# Mutating a nanobody against a transcriptional regulator

The target was a transcriptional regulator, possibly a single domain of it: MNQNILFPDLQDWDEKTQSVVFPAQVQGANIECRIGLSKLSEMALTLLKSTDSDIKEKALNLFEEYRFDIEEEVETLIELESFDEQGRLVVK

The starting nanobody (VHH) was: EVQLVESGGGLVQPGGSLRLSCAASGFTFSDYTMHWVRQAPGKGLEWIGRIYRSGYANYAPSLKSLVTISRDNSKNTLYLQMNSLRAEDTATYYCVRKERSRRRRYFDHWGQGTTVTVSS

Predicted structure:
């Protein structure tokens, strides 16, 4: 039986790392997930300029548009147990 | 309702190439991650790769240099290009839709498959 994984409809922006931060619930525990501009641009095949003044809005809109694809990447990371040193799942 | 119909299979010689197609209907194709899987005679299912809504694809490591998955969302069609075919690539090939649940997602719809036979 595979792990029970849920993705709440929540996301936030980390300006310092220019990353979208979102939760995954794995067997009831909240795990922090992250996707940066480079990977988001790659998965969406869409140019994201880190210097744009509206980069936060662009990134969050693109995240929502491709949310299910990004969540599939997180599922893969969970199966591979690819947590970082802080127990986070970074889609890179 | 939801239909996935593979085509393009057949007999090919070793070293040859083949492009498979999968016609999708009954759902909004452009909203789904699509997958290719195959099953060789007497063997288990083998995942080939997936393609996201955007057209970004990734593949099983052992097949990465031999296959290319593409999609045409305007034609509701998924493609699998296979090159340098070998006898071990003989299999029934399926296009598969990934469920869009916020829970753990499974393959929820399968095509009937198209058979590729690689033989001299």
């Amino acid at each position: 039986m595979n792990q029970n994984i849920l993705f709440p409809d929540l996301q936030d922006w980390d300006e310092k790392t220019q990353s979208v931060v979102f939760p995954a619930q794995v067997q009831g525990a909240n795990i922090e997930c992250r996707i940066g501009l480079s990977k988001l641009s790659e998965m969406a095949l869409t140019l994201l300029k880190s210097t744009d003044s509206d980069i936060k809005e662009k990134a969050l809109n693109l995240f929502e548009e491709y949310r299910f694809d990004i969540e599939e990447e997180v599922e893969t990371l969970i199966e591979l147990e690819s947590f970082d040193e802080q127990g986070r799942l970074v889609v890179k | 309702e939801v239909q996935l119909v593979e085509s393009g299979g057949g007999l090919v010689q070793p070293g040859g190439s083949l492009r498979l197609s999968c016609a999708a209907s009954g759902f909004t194709f452009s909203d789904y991650t699509m997958h290719w899987v195959r099953q060789a005679p007497g063997k288990g299912l083998e995942w080939i790769g997936r393609i996201y809504r955007s057209g970004y694809a990734n593949y099983a490591p052992s097949l990465k240099s031999l296959v290319t998955i593409s999609r045409d969302n305007s034609k509701n069609t998924l493609y699998l290009q296979m090159n340098s075919l070998r006898a071990e690539d003989t299999a029934t090939y399926y296009c598969v839709r990934k469920e869009r649940s916020r829970r753990r997602r499974y393959f929820d719809h399968w095509g009937q498959g198209t058979t590729v036979t690689v033989s001299s």

The site combined a target loop, Asn4 to Asp9, with helical surfaces around Glu42 and Met43 and from Tyr66 to Thr76. It was strongly acidic, with target Asp69, Glu71, Glu72, Glu73 and Glu75 alongside the aromatic Phe7 and Phe68.

Every structure and binding effect described here was predicted by computation, not measured. Numbering runs sequentially along each chain, without an antibody scheme. All mutations were in the nanobody, and each variant was built from and compared with the best design so far, the incumbent.

## 1. p.Thr33Arg, p.Arg100Leu and p.Arg103Phe

This variant ranked worse than the start. In CDR1, Thr33 had hydrogen-bonded to target Asp69, while CDR3 Arg100 and Arg103 had rested against target Phe68 and Leu6, respectively. No reliable complex emerged, and the three effects could not be separated.

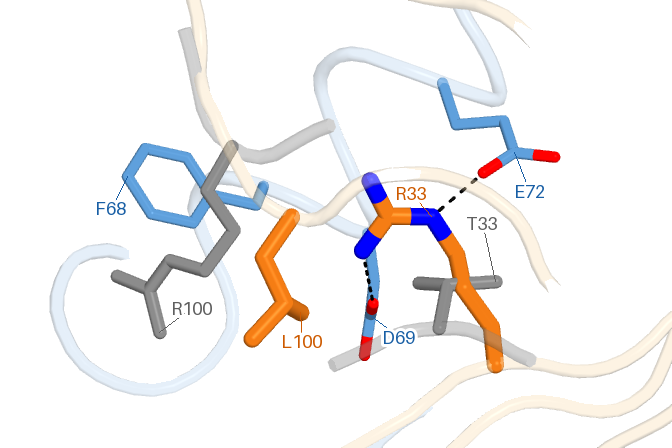
Mutations p.Thr33Arg and p.Arg100Leu, with old side chains gray and new ones orange, beside target Phe68, Asp69 and Glu72 in blue. These views use one predicted model apiece and draw its polar contacts as dashes; only those that persist from model to model count as bonds in the text.

## 2. p.Thr33Asp, p.Arg102Ile and p.Arg103His

These mutations also ranked worse. Nanobody Arg102 had formed salt bridges with target Asp9 and Glu71, which isoleucine cannot make. The variant's placement was uncertain, but removing positive charge while adding an aspartate plausibly suited the acidic site poorly.

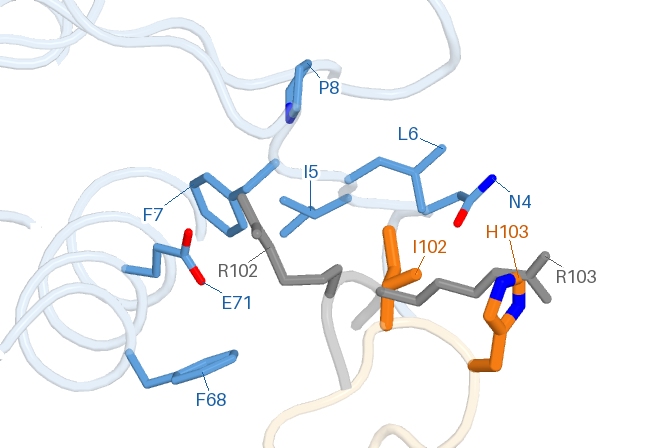
Mutations p.Arg102Ile and p.Arg103His, laid onto the earlier pose, near target Leu6, Phe7, Phe68 and Glu71.

## 3. p.Thr33Ser

Serine ranked better and was carried forward. Threonine had hydrogen-bonded to target Asp69 and leaned against target Glu72, whereas serine directed its hydrogen bond to Glu72. Dropping the methyl group may have let the hydroxyl approach that carboxylate more easily. Nanobody Lys98, however, traded its salt bridge with target Glu72 for simple contact, so the contacts explained the gain only partly.

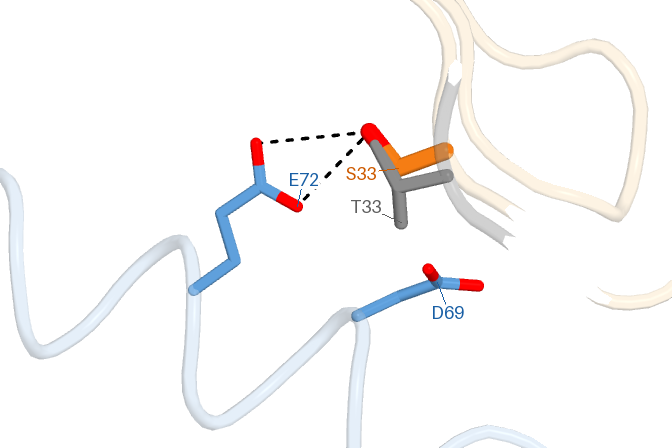
Mutation p.Thr33Ser beside target Asp69 and Glu72.

## 4. p.Arg105Ser

The variant ranked far worse than the Ser33 incumbent. In CDR3, Arg105 had lain against target Phe68 and formed salt bridges with target Glu71 and Glu75. Serine probably lacked the reach to cover this patch, although the model was too uncertain to show its contacts.

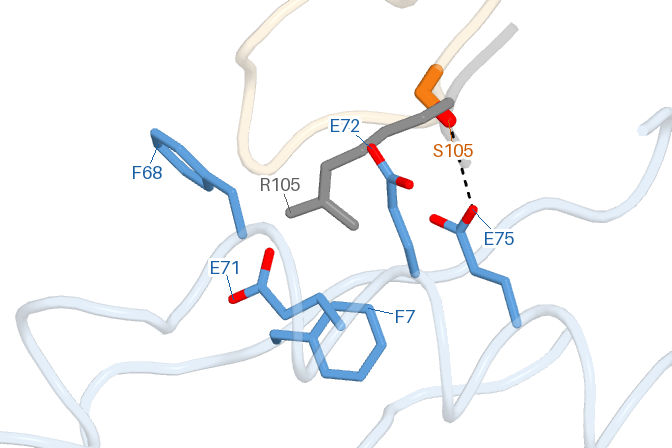
Mutation p.Arg105Ser among target Phe7, Phe68, Glu71, Glu72 and Glu75.

## 5. p.Ser33Thr, p.Ala57Thr and p.Arg102Ser

Together these ranked far worse, with no dependable pose. They undid the favorable serine at nanobody position 33 and removed the arginine linking target Asp9 and Glu71. Nanobody Ala57, in CDR2, had made no steady target contact. No single mutation could be blamed.

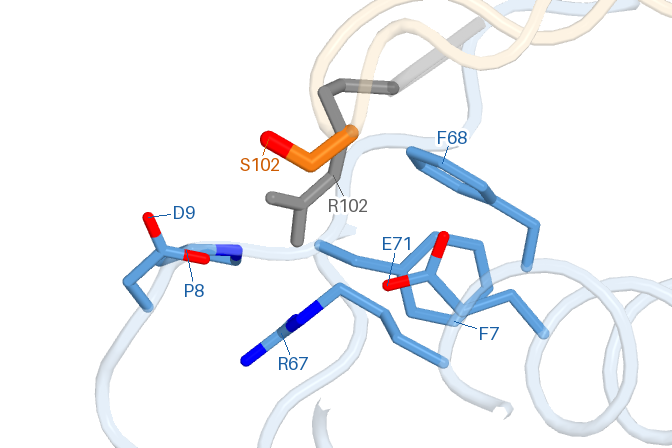
Mutation p.Arg102Ser near target Phe7, Asp9, Phe68 and Glu71.

## 6. p.Phe29Ile, p.Arg102Gly and p.Arg105His

This combination ranked far better, and all three mutations joined Ser33 in the incumbent. Nanobody His105 replaced the arginine's salt bridges with a hydrogen bond to target Glu71 and nestled among target Phe7, Phe68, Glu72 and Glu75. An imidazole ring can suit such a mixed patch, offering a flat face to aromatics and a hydrogen-bond donor to a carboxylate.

Nanobody Gly102 gave up the arginine's network and only grazed target Leu6. In the new design, nanobody Arg100 paired with target Asp9 and Glu71 instead, so glycine may have allowed CDR3 to rearrange. Nanobody Arg53 also gained contact with target Phe68 and a salt bridge to target Asp69. CDR1 position 29 had no steady target contact before or after. This variant alone could not apportion the credit.

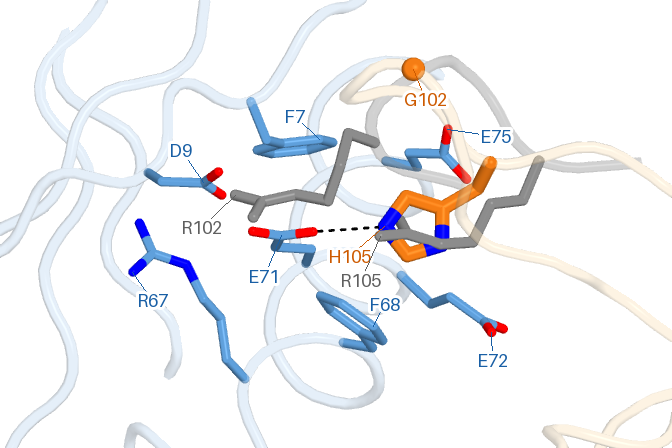
Mutations p.Arg105His and p.Arg102Gly with target Phe7, Asp9, Phe68, Glu71 and Glu75.

## 7. p.His105Ser

Against the new incumbent, serine ranked far worse and could not be placed reliably. The mutation removed the ring that had touched target Phe7 and Phe68 and bonded to target Glu71. As in variant 4, a small polar side chain seemed insufficient here.

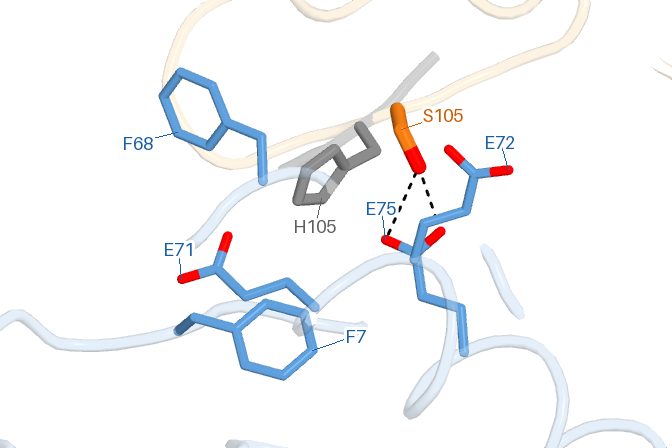
Mutation p.His105Ser among target Phe7, Phe68, Glu71, Glu72 and Glu75.

## 8. p.Arg50Thr, p.Tyr52Asp and p.Ser54Leu

This CDR2 variant ranked far worse. Nanobody Arg50 had formed salt bridges with target Glu72 and Glu73, Tyr52 had hydrogen-bonded to target Glu73, and Ser54 to the backbone of target Met43. No trustworthy pose remained. Lost bonds, charge repulsion and leucine's bulk were all possible causes.

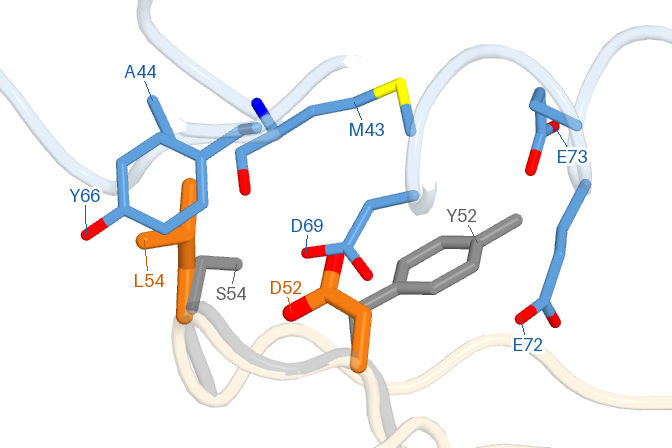
Mutations p.Tyr52Asp and p.Ser54Leu, laid onto the earlier pose, near target Met43, Tyr66, Asp69 and Glu73.

## 9. p.His105Arg

Restoring arginine ranked far worse and left the complex unresolved. This reversion isolated one part of variant 6: with nanobody Ile29 and Gly102 present, His105 mattered greatly. Its compact fit beside target Phe7 and Phe68 apparently counted for more than a full positive charge near the glutamates.

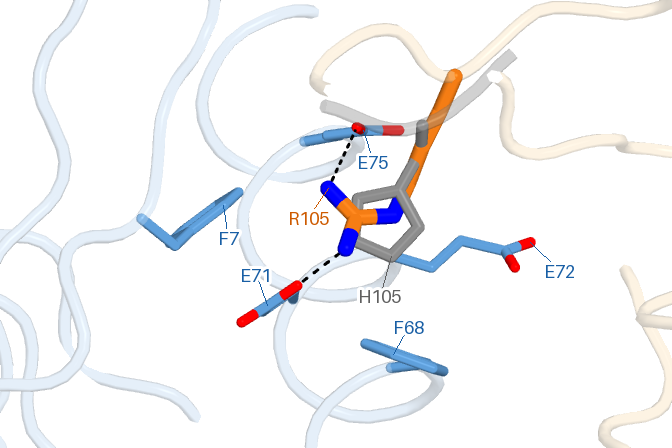
Mutation p.His105Arg beside target Phe7, Phe68, Glu71, Glu72 and Glu75.

## 10. p.Ser33Thr, p.Tyr52Ile and p.Arg104Leu

The result ranked far worse, and the pose shifted. Nanobody Thr33 bonded to target Asp69 in place of Glu72. Nanobody Ile52 still touched target Met43 and Asp69 but lost tyrosine's hydrogen bonds to target Glu73. In CDR3, Leu104 kept neither the arginine's bond to target Asn4 nor its contact with target Leu6. The combined loss of polar anchors probably contributed.

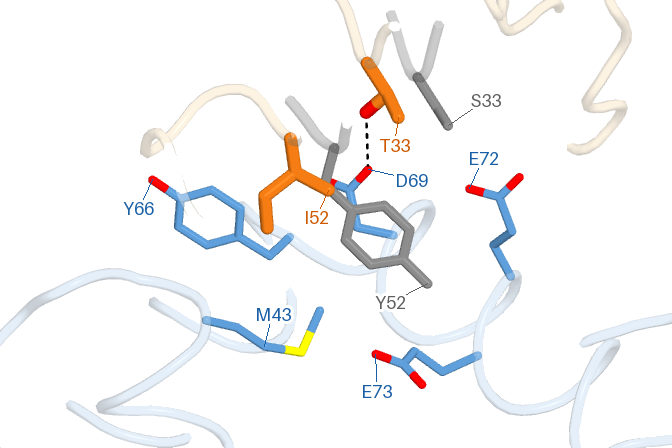
Mutations p.Tyr52Ile and p.Ser33Thr with target Met43, Tyr66, Asp69, Glu72 and Glu73.

## 11. p.Arg100Tyr

Tyrosine ranked far worse. It preserved contact with target Phe68, but lost the arginine's salt bridges to target Asp9 and Glu71 and its hydrogen bond to the backbone of target Phe7. Those polar links appeared to be the arginine's main contribution, despite the like charge of target Arg67 nearby.

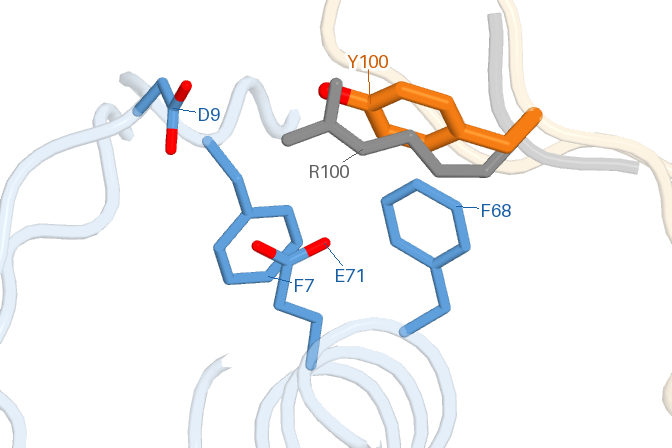
Mutation p.Arg100Tyr near target Phe7, Asp9, Phe68 and Glu71.

## 12. p.Arg53Leu

This single CDR2 mutation ranked far worse. Leucine still lay against target Phe68 and Asp69, and its backbone still bonded to Asp69, but the salt bridges to target Asp69 and Glu72 disappeared. Nanobody Tyr52 also lost its bond to the backbone of target Glu73. With the local packing preserved, lost charge was the likeliest explanation.

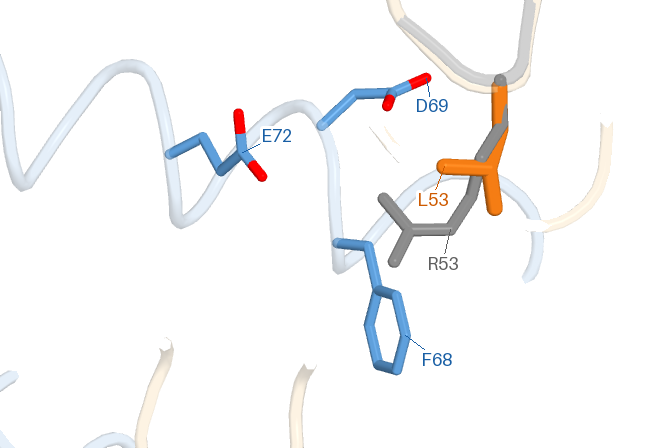
Mutation p.Arg53Leu beside target Phe68, Asp69 and Glu72.

## 13. p.Ser33Tyr, p.Lys98Tyr and p.Arg103Trp

Introducing these aromatics ranked far worse. Nanobody Ser33 had bonded to target Glu72, Lys98 had formed a salt bridge with target Glu75, and Arg103 had paired backbone to backbone with target Phe7. Crowding and reduced positive charge were plausible causes, but there was no credible pose to check them against.

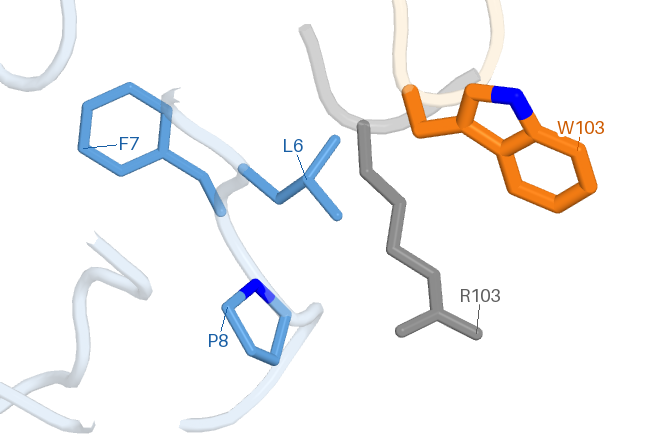
Mutation p.Arg103Trp, laid onto the earlier pose, near target Leu6, Phe7 and Pro8.

## 14. p.Ser54Met, p.Tyr56Phe and p.Arg103Glu

The variant ranked far worse. Nanobody Met54 lost serine's bond to the backbone of target Met43. Nanobody Tyr56 had hydrogen-bonded to target Glu42 and touched target Met43 and Leu45, whereas phenylalanine made no lasting contact. Nanobody Glu103 kept the backbone pairing with target Phe7 but brought negative charge close to target Asp9. Any of these could have hurt.

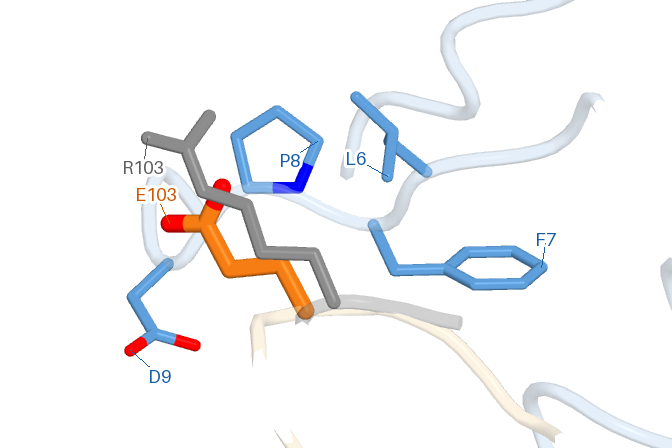
Mutation p.Arg103Glu alongside target Leu6, Phe7, Pro8 and Asp9.

## 15. p.Tyr52Asn, p.Lys98His and p.Arg100Tyr

This set ranked far worse, with no settled placement. It removed the nanobody ring that lay against target Met43 and the lysine paired with target Glu75. Because p.Arg100Tyr had already been costly alone, the result said little about the other two mutations.

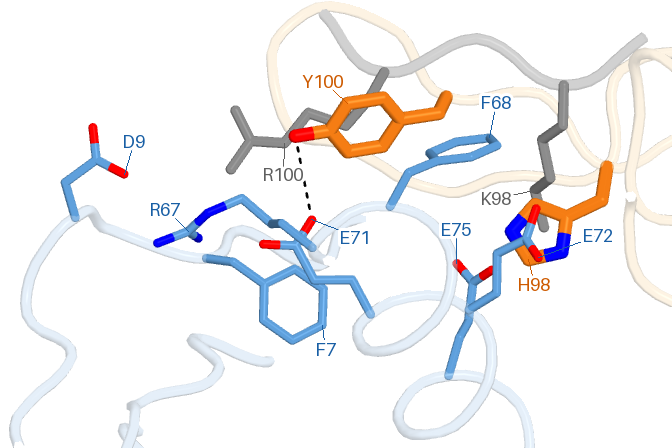
Mutations p.Arg100Tyr and p.Lys98His with target Asp9, Phe68, Glu71, Glu72 and Glu75.

## 16. p.Arg53Asn

Asparagine ranked far worse, and its contacts could not be established. Although polar, it is short and neutral and cannot reproduce salt bridges to target Asp69 and Glu72. Together with the leucine result, this suggested a need for both charge and reach.

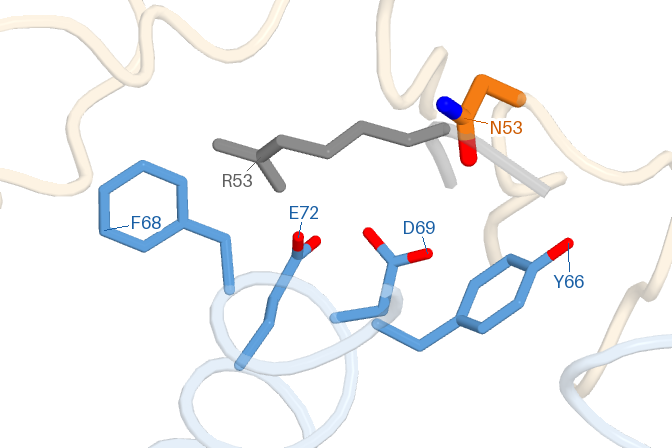
Mutation p.Arg53Asn near target Tyr66, Phe68, Asp69 and Glu72.

## 17. p.Ser33Thr

Returning to threonine ranked far worse. Serine had hydrogen-bonded to target Glu72, whereas this variant gave no reliable pose. The direction agreed with variant 3 and suggested that the extra methyl group fitted poorly, though the contacts did not explain the size of the drop.

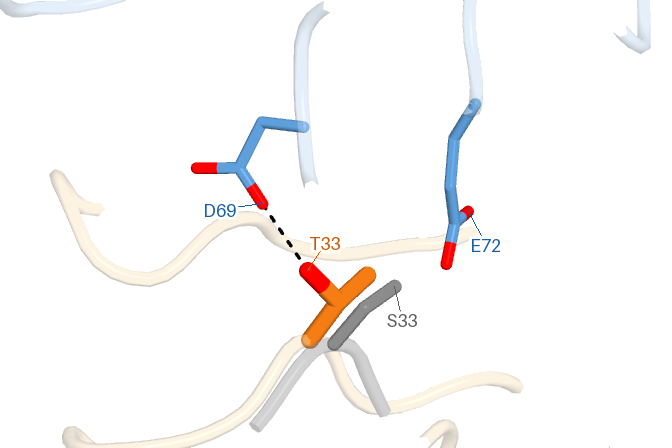
Mutation p.Ser33Thr beside target Asp69 and Glu72.

## The final design and what the target wants

Variant 6 was the best overall and ranked far better than the start, with a confidently predicted interface. It carried p.Phe29Ile, p.Thr33Ser, p.Arg102Gly and p.Arg105His.

Its sequence was: EVQLVESGGGLVQPGGSLRLSCAASGFTISDYSMHWVRQAPGKGLEWIGRIYRSGYANYAPSLKSLVTISRDNSKNTLYLQMNSLRAEDTATYYCVRKERSGRRHYFDHWGQGTTVTVSS

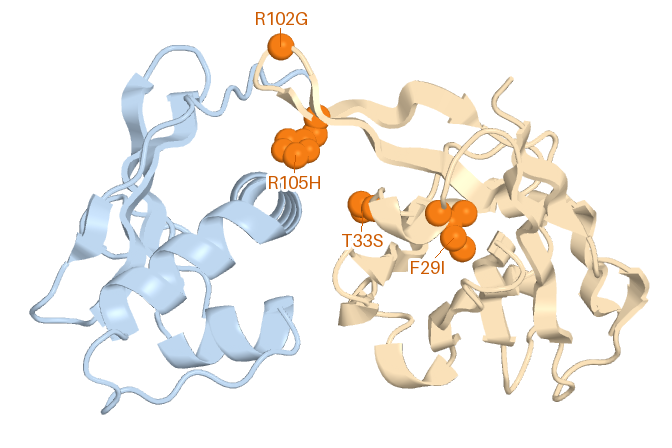
The whole final complex, with the target pale blue, the nanobody pale orange and side chains that differ from the start as orange spheres.

The predictions favored long, positive side chains at particular nanobody positions: Arg53 facing target Asp69 and Glu72, and Arg100 facing target Asp9 and Glu71. Elsewhere, fit seemed to matter more. Nanobody position 105 favored histidine against target Phe7, Phe68 and Glu71, at least alongside Ile29 and Gly102, and position 33 favored a small serine beside target Glu72. Single mutations supported each of these choices.

Nanobody Arg50, Tyr52, Ser54, Tyr56 and Lys98 supplied further modelled salt bridges and hydrogen bonds, while Arg103 and Arg104 held the target loop. These positions, like 29 and 102, were changed only in combinations, so their individual importance remained uncertain.

The predictions disfavored neutral replacements at nanobody positions 53 and 100, extra bulk at 33, serine or a return to arginine at 105, and combinations that added acidic residues or stripped hydrogen-bonding groups from CDR2.